# Nanobody variants against a HicA family toxin

The target is a bacterial HicA family toxin, the toxic partner in a type II toxin-antitoxin system. Its site combines strands bearing aromatic side chains, loops rich in lysine and glycine, and part of a helix.

Target sequence: MGNKEYPANKSYTQEEFRKIAEELGWTVSKARGKGSHYFASKEGEKGFPIPQKLKKGLQESIKKRLGLK

Starting nanobody (VHH): EVQLLESGGGEVQPGGSLRLSCAASGFTVSSSLMSWYRQAPGKQREWVSTILPDGSIYYAESVKGRFTISRDNAKNTLYLQMSSLRAEDTAVYYCAKDADDDWEDHRASGFIYWGQGTLVTVKP

Structure prediction before any mutation:
Amino acid sequence: MGNKEYPANKSYTQEEFRKIAEELGWTVSKARGKGSHYFASKEGEKGFPIPQKLKKGLQESIKKRLGLK
Amino acid sequence: EVQLLESGGGEVQPGGSLRLSCAASGFTVSSSLMSWYRQAPGKQREWVSTILPDGSIYYAESVKGRFTISRDNAKNTLYLQMSSLRAEDTAVYYCAKDADDDWEDHRASGFIYWGQGTLVTVKP
Repeated sequence: MGNKEYPANKSYTQEEFRKIAEELGWTVSKARGKGSHYFASKEGEKGFPIPQKLKKGLQESIKKRLGLK
Repeated sequence: EVQLLESGGGEVQPGGSLRLSCAASGFTVSSSLMSWYRQAPGKQREWVSTILPDGSIYYAESVKGRFTISRDNAKNTLYLQMSSLRAEDTAVYYCAKDADDDWEDHRASGFIYWGQGTLVTVKP
């Protein structure tokens, strides 16, 4: 579960998820203007947003999308 | 029932413009994470652009400055205005709705509803 650098049982911030996503081969886009979400995309994968406010359910969903769990 | 119906594809010369439309039913476009994807022959489907319910807009680097995503809430329709088209933009373009409408507080399913696609061909 997870990888050895990014354990699945840890909560991550928006910037930590961006870093994790980029290290796992995702491209992370910022909104035009001052939007608060990032958007992660990768060829062949479904894209998803990474919000600034990350409640537990969304944490788990993003971990799943990134393959950490 | 969620339905997505793309239109507006066709043939165009390099440097030309097209506007794609995605008529939606069974949900409210302005309340959903809406995206455009495209798939060129022999390639994997790739993300193009996304608009979030709060109006935040994102583009793939390859289309920035040339494509504009928008929506018309009265018509429940998503748009992609494409300009400065190039041969590498040739693809079937798909409208997509994320199944989860409460992204900030939800355990997302990961499921996406897709339209059937509309073909854009940029001639050499």

All structures and effects on binding described here are computed, not measured. Numbering runs sequentially along each chain and follows no antibody scheme.

At the start, binder L33, W47, T50 and Y58 gather around target F39, while binder Y37, Q44 and R45 meet the target stretch from E43 to G47. The binder's CDR3 loop reaches target K46, F48, P49, L58 and R65. Each variant is made from the best design so far and compared with it.

## F111Y

Q: True or false: the F111Y variant is predicted to bind less tightly than the starting design.

A: False; predicted binding is roughly equal. Binder F111, in CDR3, only grazes target K46, and tyrosine makes no consistent contact. The added hydroxyl appears to find no partner, and the starting design stays.

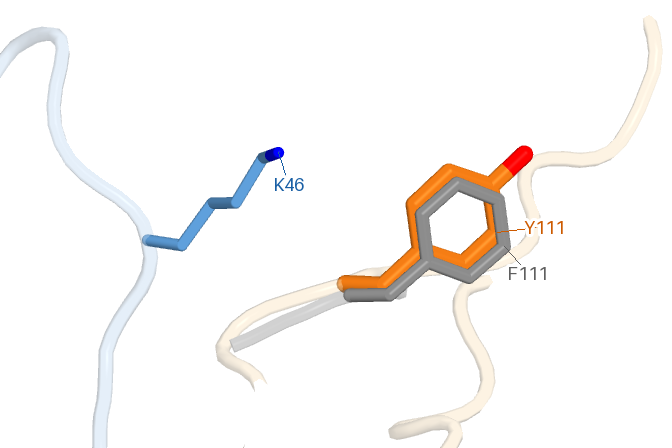
F111Y near target K46, with the old side chain in gray, the new one in orange and target residues in blue. In every panel, a dashed line is a polar contact in that particular model; the text goes by what most predictions agree on, which may be fewer bonds.

## I57T

Q: Sort I57T into one of three bins: stronger binder, weaker binder or no change.

A: A much stronger binder, by prediction. In CDR2, isoleucine and threonine both form a backbone-to-backbone hydrogen bond with target R32, while neighbouring binder Y58 loses its contact with target S29. Threonine is smaller and more polar, but the contacts do not explain so large a gain. I57T is carried forward.

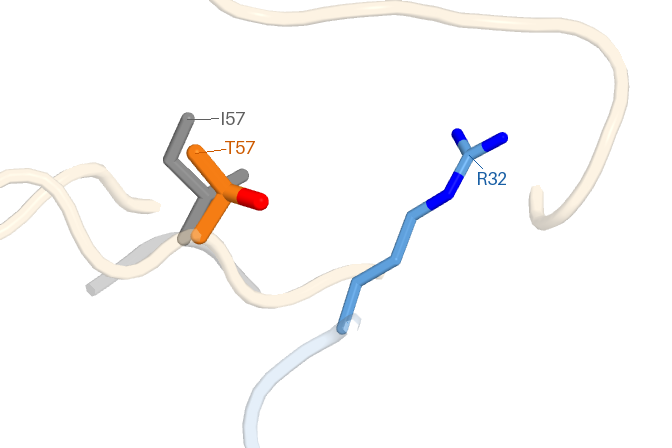
I57T beside target R32.

## S56V, T57D and E104S

Q: Do S56V, T57D and E104S strengthen or weaken the complex?

A: They greatly weaken the predicted complex. Beforehand, binder T57 bonds to the backbone of target R32, binder S56 brushes target A31, K34 and G35, and E104 in CDR3 skims target K55 and L58. The variant cannot be placed reliably on the toxin, and no single substitution can be blamed. All are discarded.

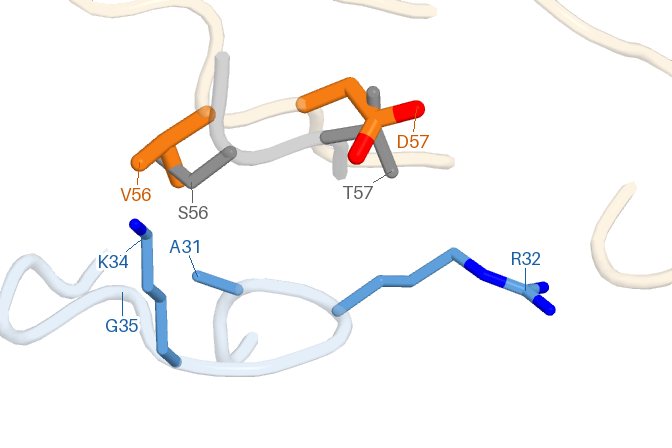
T57D and S56V with target A31, R32, K34 and G35.

## L52F, Y58L and F111R

Q: True or false: L52F, Y58L and F111R together loosen predicted binding.

A: True, predicted binding is far weaker. In CDR2, L52 rests against target H37, while binder Y58 spans target K30, A31, H37, Y38 and F39 and hydrogen-bonds to the H37 backbone. Binder F111 is marginal. The variant has no dependable binding position. Losing tyrosine's ring and hydroxyl is a plausible cause, though it is not isolated. The I57T design stays.

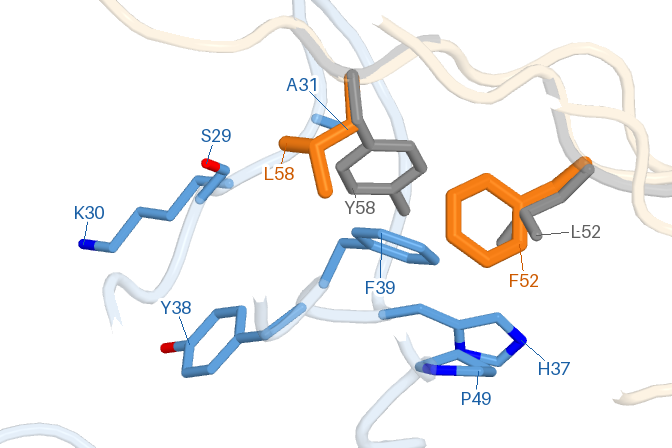
Y58L and L52F laid onto the earlier design's pose, near target K30, A31, H37, Y38 and F39.

## L33K

Q: Where does L33K belong: stronger binder, weaker binder or no change?

A: A far weaker binder in the model. L33, in CDR1, lies against target F39 and P49, and with lysine no convincing complex emerges. This hydrophobic patch probably cannot repay the cost of taking a charged side chain out of water. Leucine is retained.

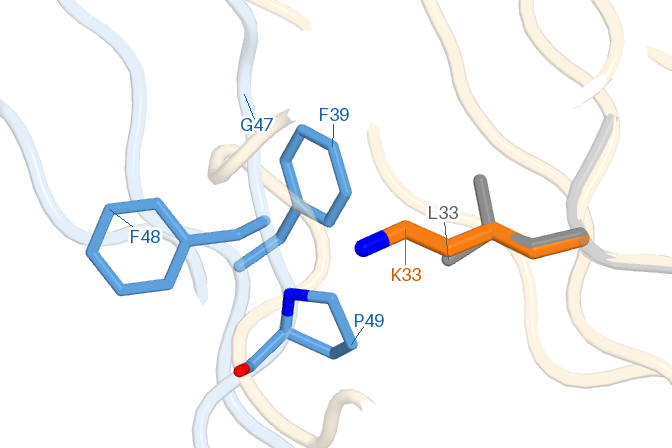
L33K laid onto the earlier design's pose, with target F39, G47, F48 and P49.

## T50F, Y58I and Y59W

Q: Does the combination of T50F, Y58I and Y59W strengthen or weaken the complex?

A: It is predicted to weaken it sharply. Within CDR2, T50 touches target F39, Y58 covers the surface around target H37, and Y59 leans on target R32. The variant's placement is too uncertain to give new contacts. Larger rings at binder positions 50 and 59 may crowd the interface, and isoleucine lacks tyrosine's flat face, but these effects cannot be separated. The set is dropped.

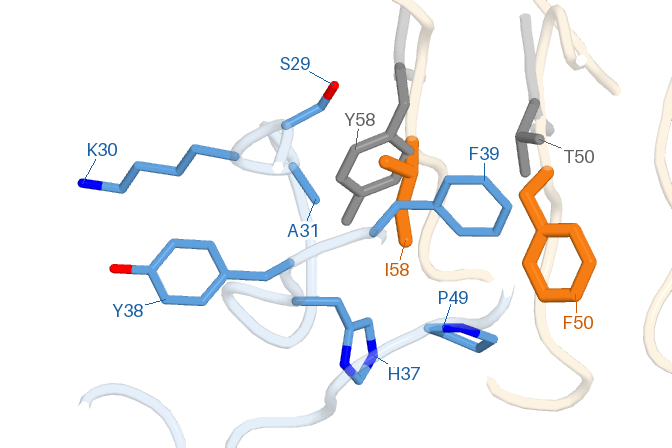
Y58I and T50F near target K30, A31, H37, Y38 and F39.

## L52T, S56R and I112W

Q: True or false: the variant with L52T, S56R and I112W is expected to bind less tightly.

A: True, it is expected to bind much less tightly. Binder L52 and I112 previously sit against target H37 and K46 respectively, and binder S56 lies at the fringe of the loop holding target K34. No reliable arrangement is found afterwards. Arginine near a positive loop, reduced packing from threonine or tryptophan's bulk could each contribute. The I57T design remains the best so far.

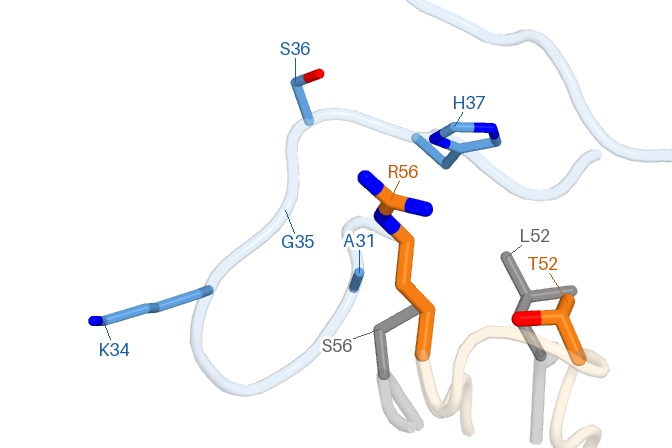
S56R and L52T with target A31, K34, G35, S36 and H37.

## T57D, W103Y and A108S

Q: Sort the T57D, W103Y and A108S variant: stronger binder, weaker binder or no change.

A: A stronger predicted binder. Binder D57 keeps the backbone bond to target R32 and adds packing and a salt bridge with it. In CDR3, Y103 touches target H37, whereas tryptophan meets target F48, P49 and L58. Binder S108 only brushes target S61, losing alanine's backbone hydrogen bond.

The aspartate-arginine pairing is a plausible source of the gain, although it is not tested alone. Evidently T57D is tolerable, despite the earlier loss alongside S56V and E104S. T57D, W103Y and A108S are all carried forward.

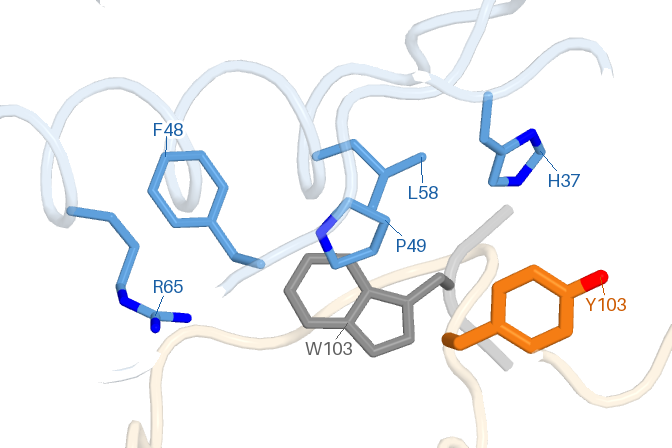
W103Y with target H37, F48, P49, L58 and R65.

## E104F, D105S and I112E

Q: Do E104F, D105S and I112E, all in CDR3, strengthen or weaken the complex?

A: They weaken the modelled complex greatly. Binder E104 only skims target H37 and L58, whereas F104 settles against target P49, P51 and L58. Binder H106 also gains contact with target R65, and position 105 has no steady partner either way. However, binder E112 gives up most of isoleucine's contact with target K46. That loss may outweigh the added packing, though the combination leaves the cause open. None is kept.

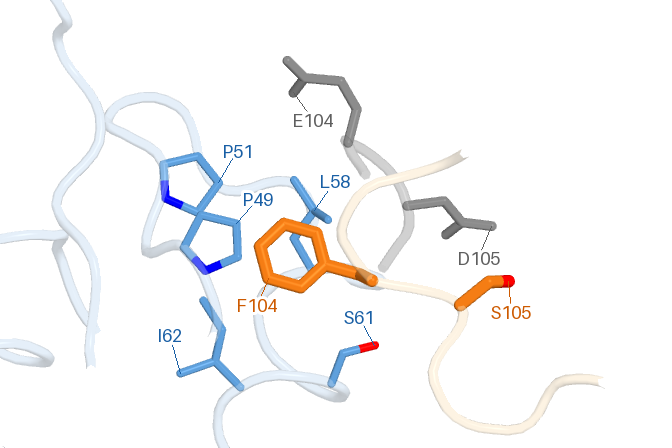
E104F and D105S, with the old binder laid onto the new pose, near target P49, P51, L58, S61 and I62.

## Y103W, D105S and S108L

Q: True or false: Y103W, D105S and S108L together lower predicted affinity.

A: False; predicted affinity rises. The restored W103 keeps tyrosine's contact with target H37 and extends to target P49 and P51. Where serine only brushes target S61, binder L108 makes a backbone hydrogen bond to it and nestles against target P49 and L58. Binder S105 now grazes target K55, and binder H106 gains a backbone-to-backbone hydrogen bond with target L58.

The larger hydrophobic side chains seem to seat CDR3 better on this nonpolar patch, but the credit belongs to the set. This becomes the best design so far.

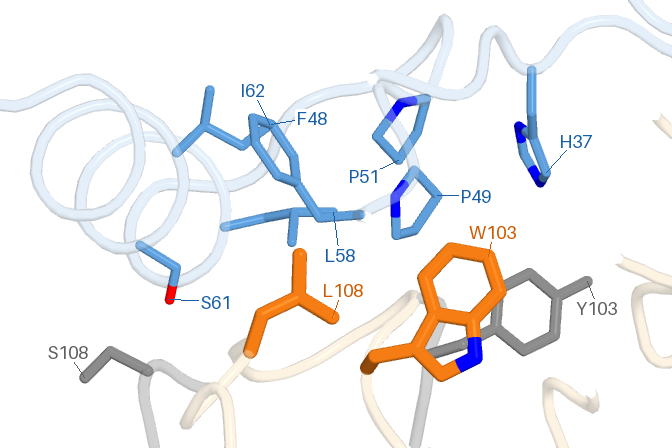
Y103W and S108L near target H37, P49, P51, L58 and S61.

## L108Y

Q: Which bin fits L108Y: stronger binder, weaker binder or no change?

A: Weaker binder, as computed. Tyrosine lies against target R65, giving up leucine's contacts with target P49, L58 and S61. The hydrogen bonds from binder E104 to target H37 and from binder H106 to target L58 also disappear. The longer ring probably fits poorly in leucine's place and shifts the loop. L108 stays.

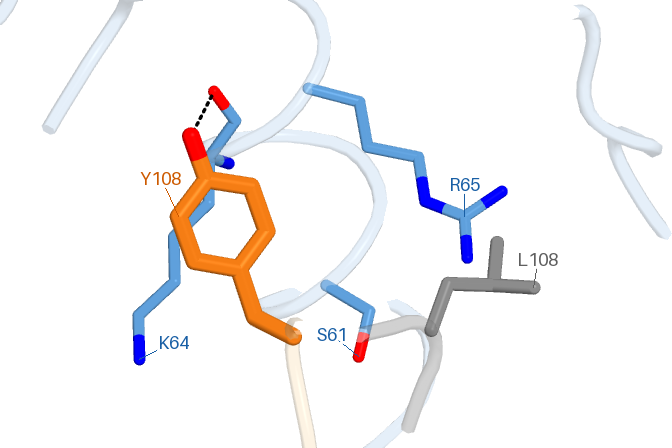
L108Y, with the old binder laid onto the new pose, near target S61, K64 and R65.

## I112D

Q: Does I112D strengthen or weaken the complex?

A: It greatly weakens the predicted complex. Like isoleucine, aspartate touches target K46, and it adds a salt bridge, as does binder D98. Binder L108 also gains packing with target F48 and S61. However, the backbone hydrogen bond from binder G110 to target K46 is lost.

The contacts alone hardly explain so large a drop. Perhaps the lost bond and the cost of stripping water from a carboxylate outweigh the charge pairing. A dislike of acidic residues here would also fit the variant containing I112E. I112 is retained.

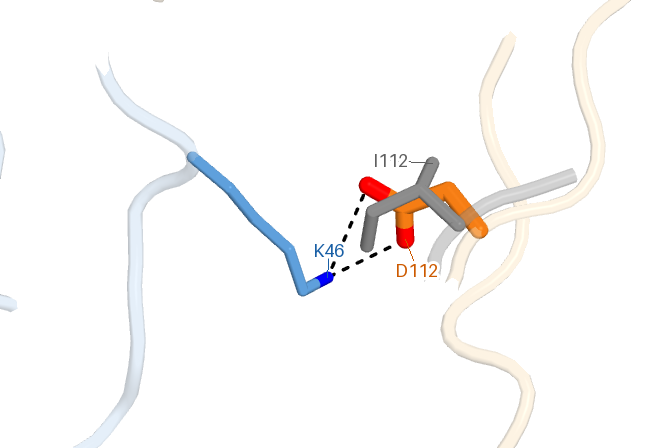
I112D beside target K46.

## D57P, Y58R and E104D

Q: True or false: with D57P, Y58R and E104D, modelled binding is less tight.

A: True, modelled binding is far weaker. The starting point has binder D57 paired with target R32, binder Y58 spread around target H37, and binder E104 hydrogen-bonded to that histidine. The variant finds no trustworthy pose. Proline removes both a charge and a backbone NH, arginine replaces an aromatic face, and aspartate shortens the reach of position 104, so any could matter. All are rejected.

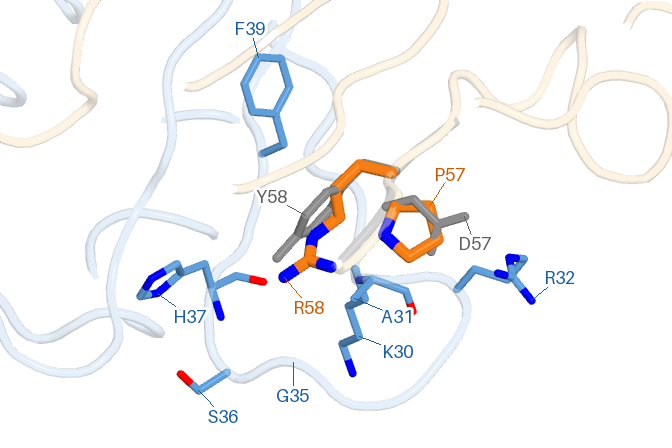
Y58R and D57P laid onto the earlier design's pose, near target K30, A31, R32, H37 and F39.

## W103V

Q: Sort W103V: stronger binder, weaker binder or no change.

A: A weaker predicted binder. Valine still touches target H37 and P49 but no longer reaches P51, and binder H106 loses its backbone bond with target L58. Hydrophobic character apparently does not replace the breadth of an aromatic ring. W103 stays.

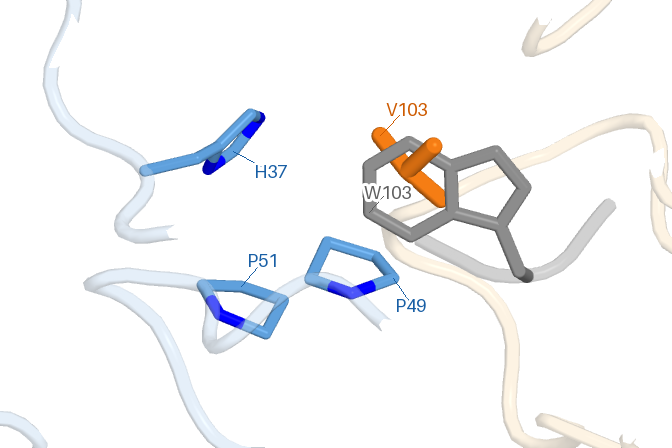
W103V with target H37, P49 and P51.

## L52W, D57N and E104Y

Q: Do L52W, D57N and E104Y strengthen or weaken the complex?

A: They weaken it severely in the prediction. Binder L52 and E104 both engage target H37 beforehand, and binder D57 pairs with target R32. How the variant would sit is unresolved. Neutral asparagine cannot form the salt bridge, and bulky rings might crowd the histidine, but neither explanation is isolated. The best design so far is unchanged.

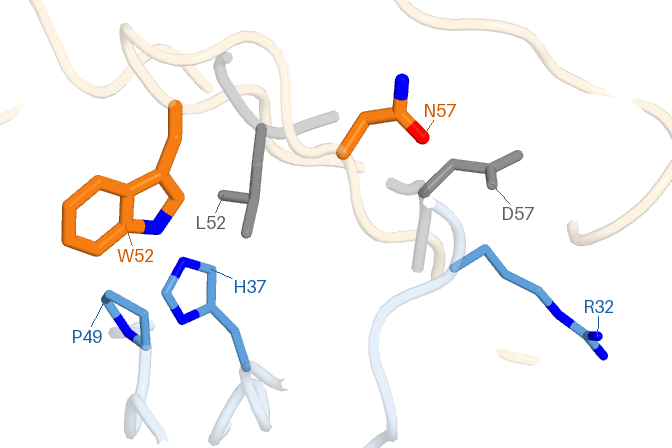
D57N and L52W with target R32, H37 and P49.

## W103S

Q: True or false: the W103S variant is predicted to bind less tightly than the best design so far.

A: True, predicted binding is weaker. Tryptophan covers target H37, P49 and P51, whereas serine holds no steady contact, and binder E104 loses its hydrogen bond to target H37. As with valine, the smaller side chain seems to sacrifice both its own packing and support for nearby CDR3 residues. W103 is kept.

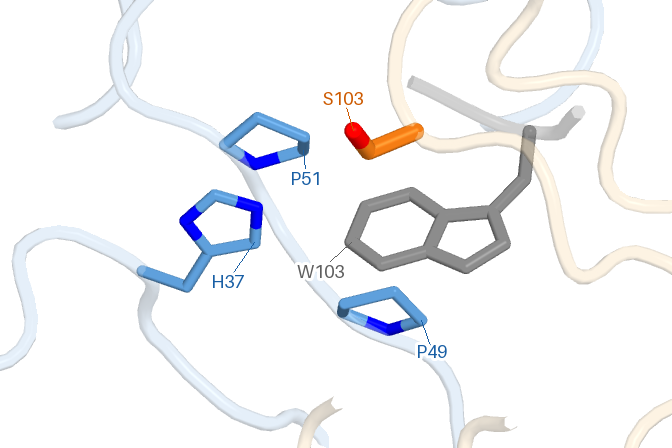
W103S with target H37, P49 and P51.

## The final design

The overall best is the variant produced by Y103W, D105S and S108L. Its net substitutions from the start are I57D, D105S and A108L. It has a confidently modelled interface and is predicted to bind far better than the starting design.

Final sequence: EVQLLESGGGEVQPGGSLRLSCAASGFTVSSSLMSWYRQAPGKQREWVSTILPDGSDYYAESVKGRFTISRDNAKNTLYLQMSSLRAEDTAVYYCAKDADDDWESHRLSGFIYWGQGTLVTVKP

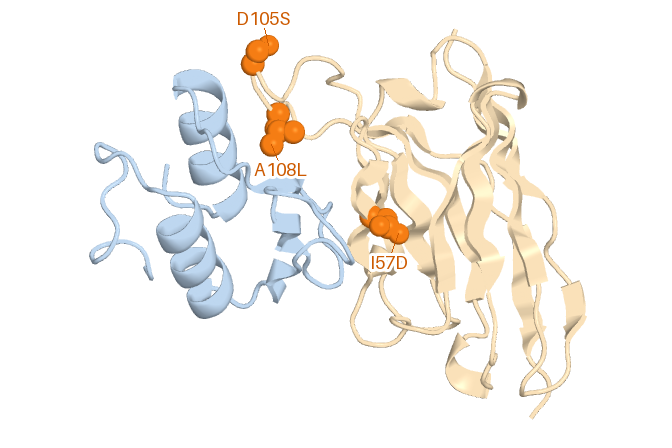
The final complex, with the target in pale blue, the binder in pale orange and side chains that differ from the start as orange spheres.

## What this target wants from a binder

The predictions favor uncharged packing around target F39 and P49, supplied by binder L33, W47 and T50, alongside framework hydrogen bonds to the backbone of target G44 and G47. In CDR2, they favor threonine over isoleucine at position 57, and the best design places aspartate there opposite target R32. They also support keeping binder L52 and Y58 against target H37, although these are only ever replaced in combinations.

In CDR3, the predictions favor a broad aromatic side chain at 103 across target H37, P49 and P51, leucine at 108 against target P49 and L58, and hydrophobic isoleucine at 112 beside target K46. They argue against lysine at binder position 33, small residues at 103, tyrosine at 108 and an acidic residue at 112, even one that forms a salt bridge.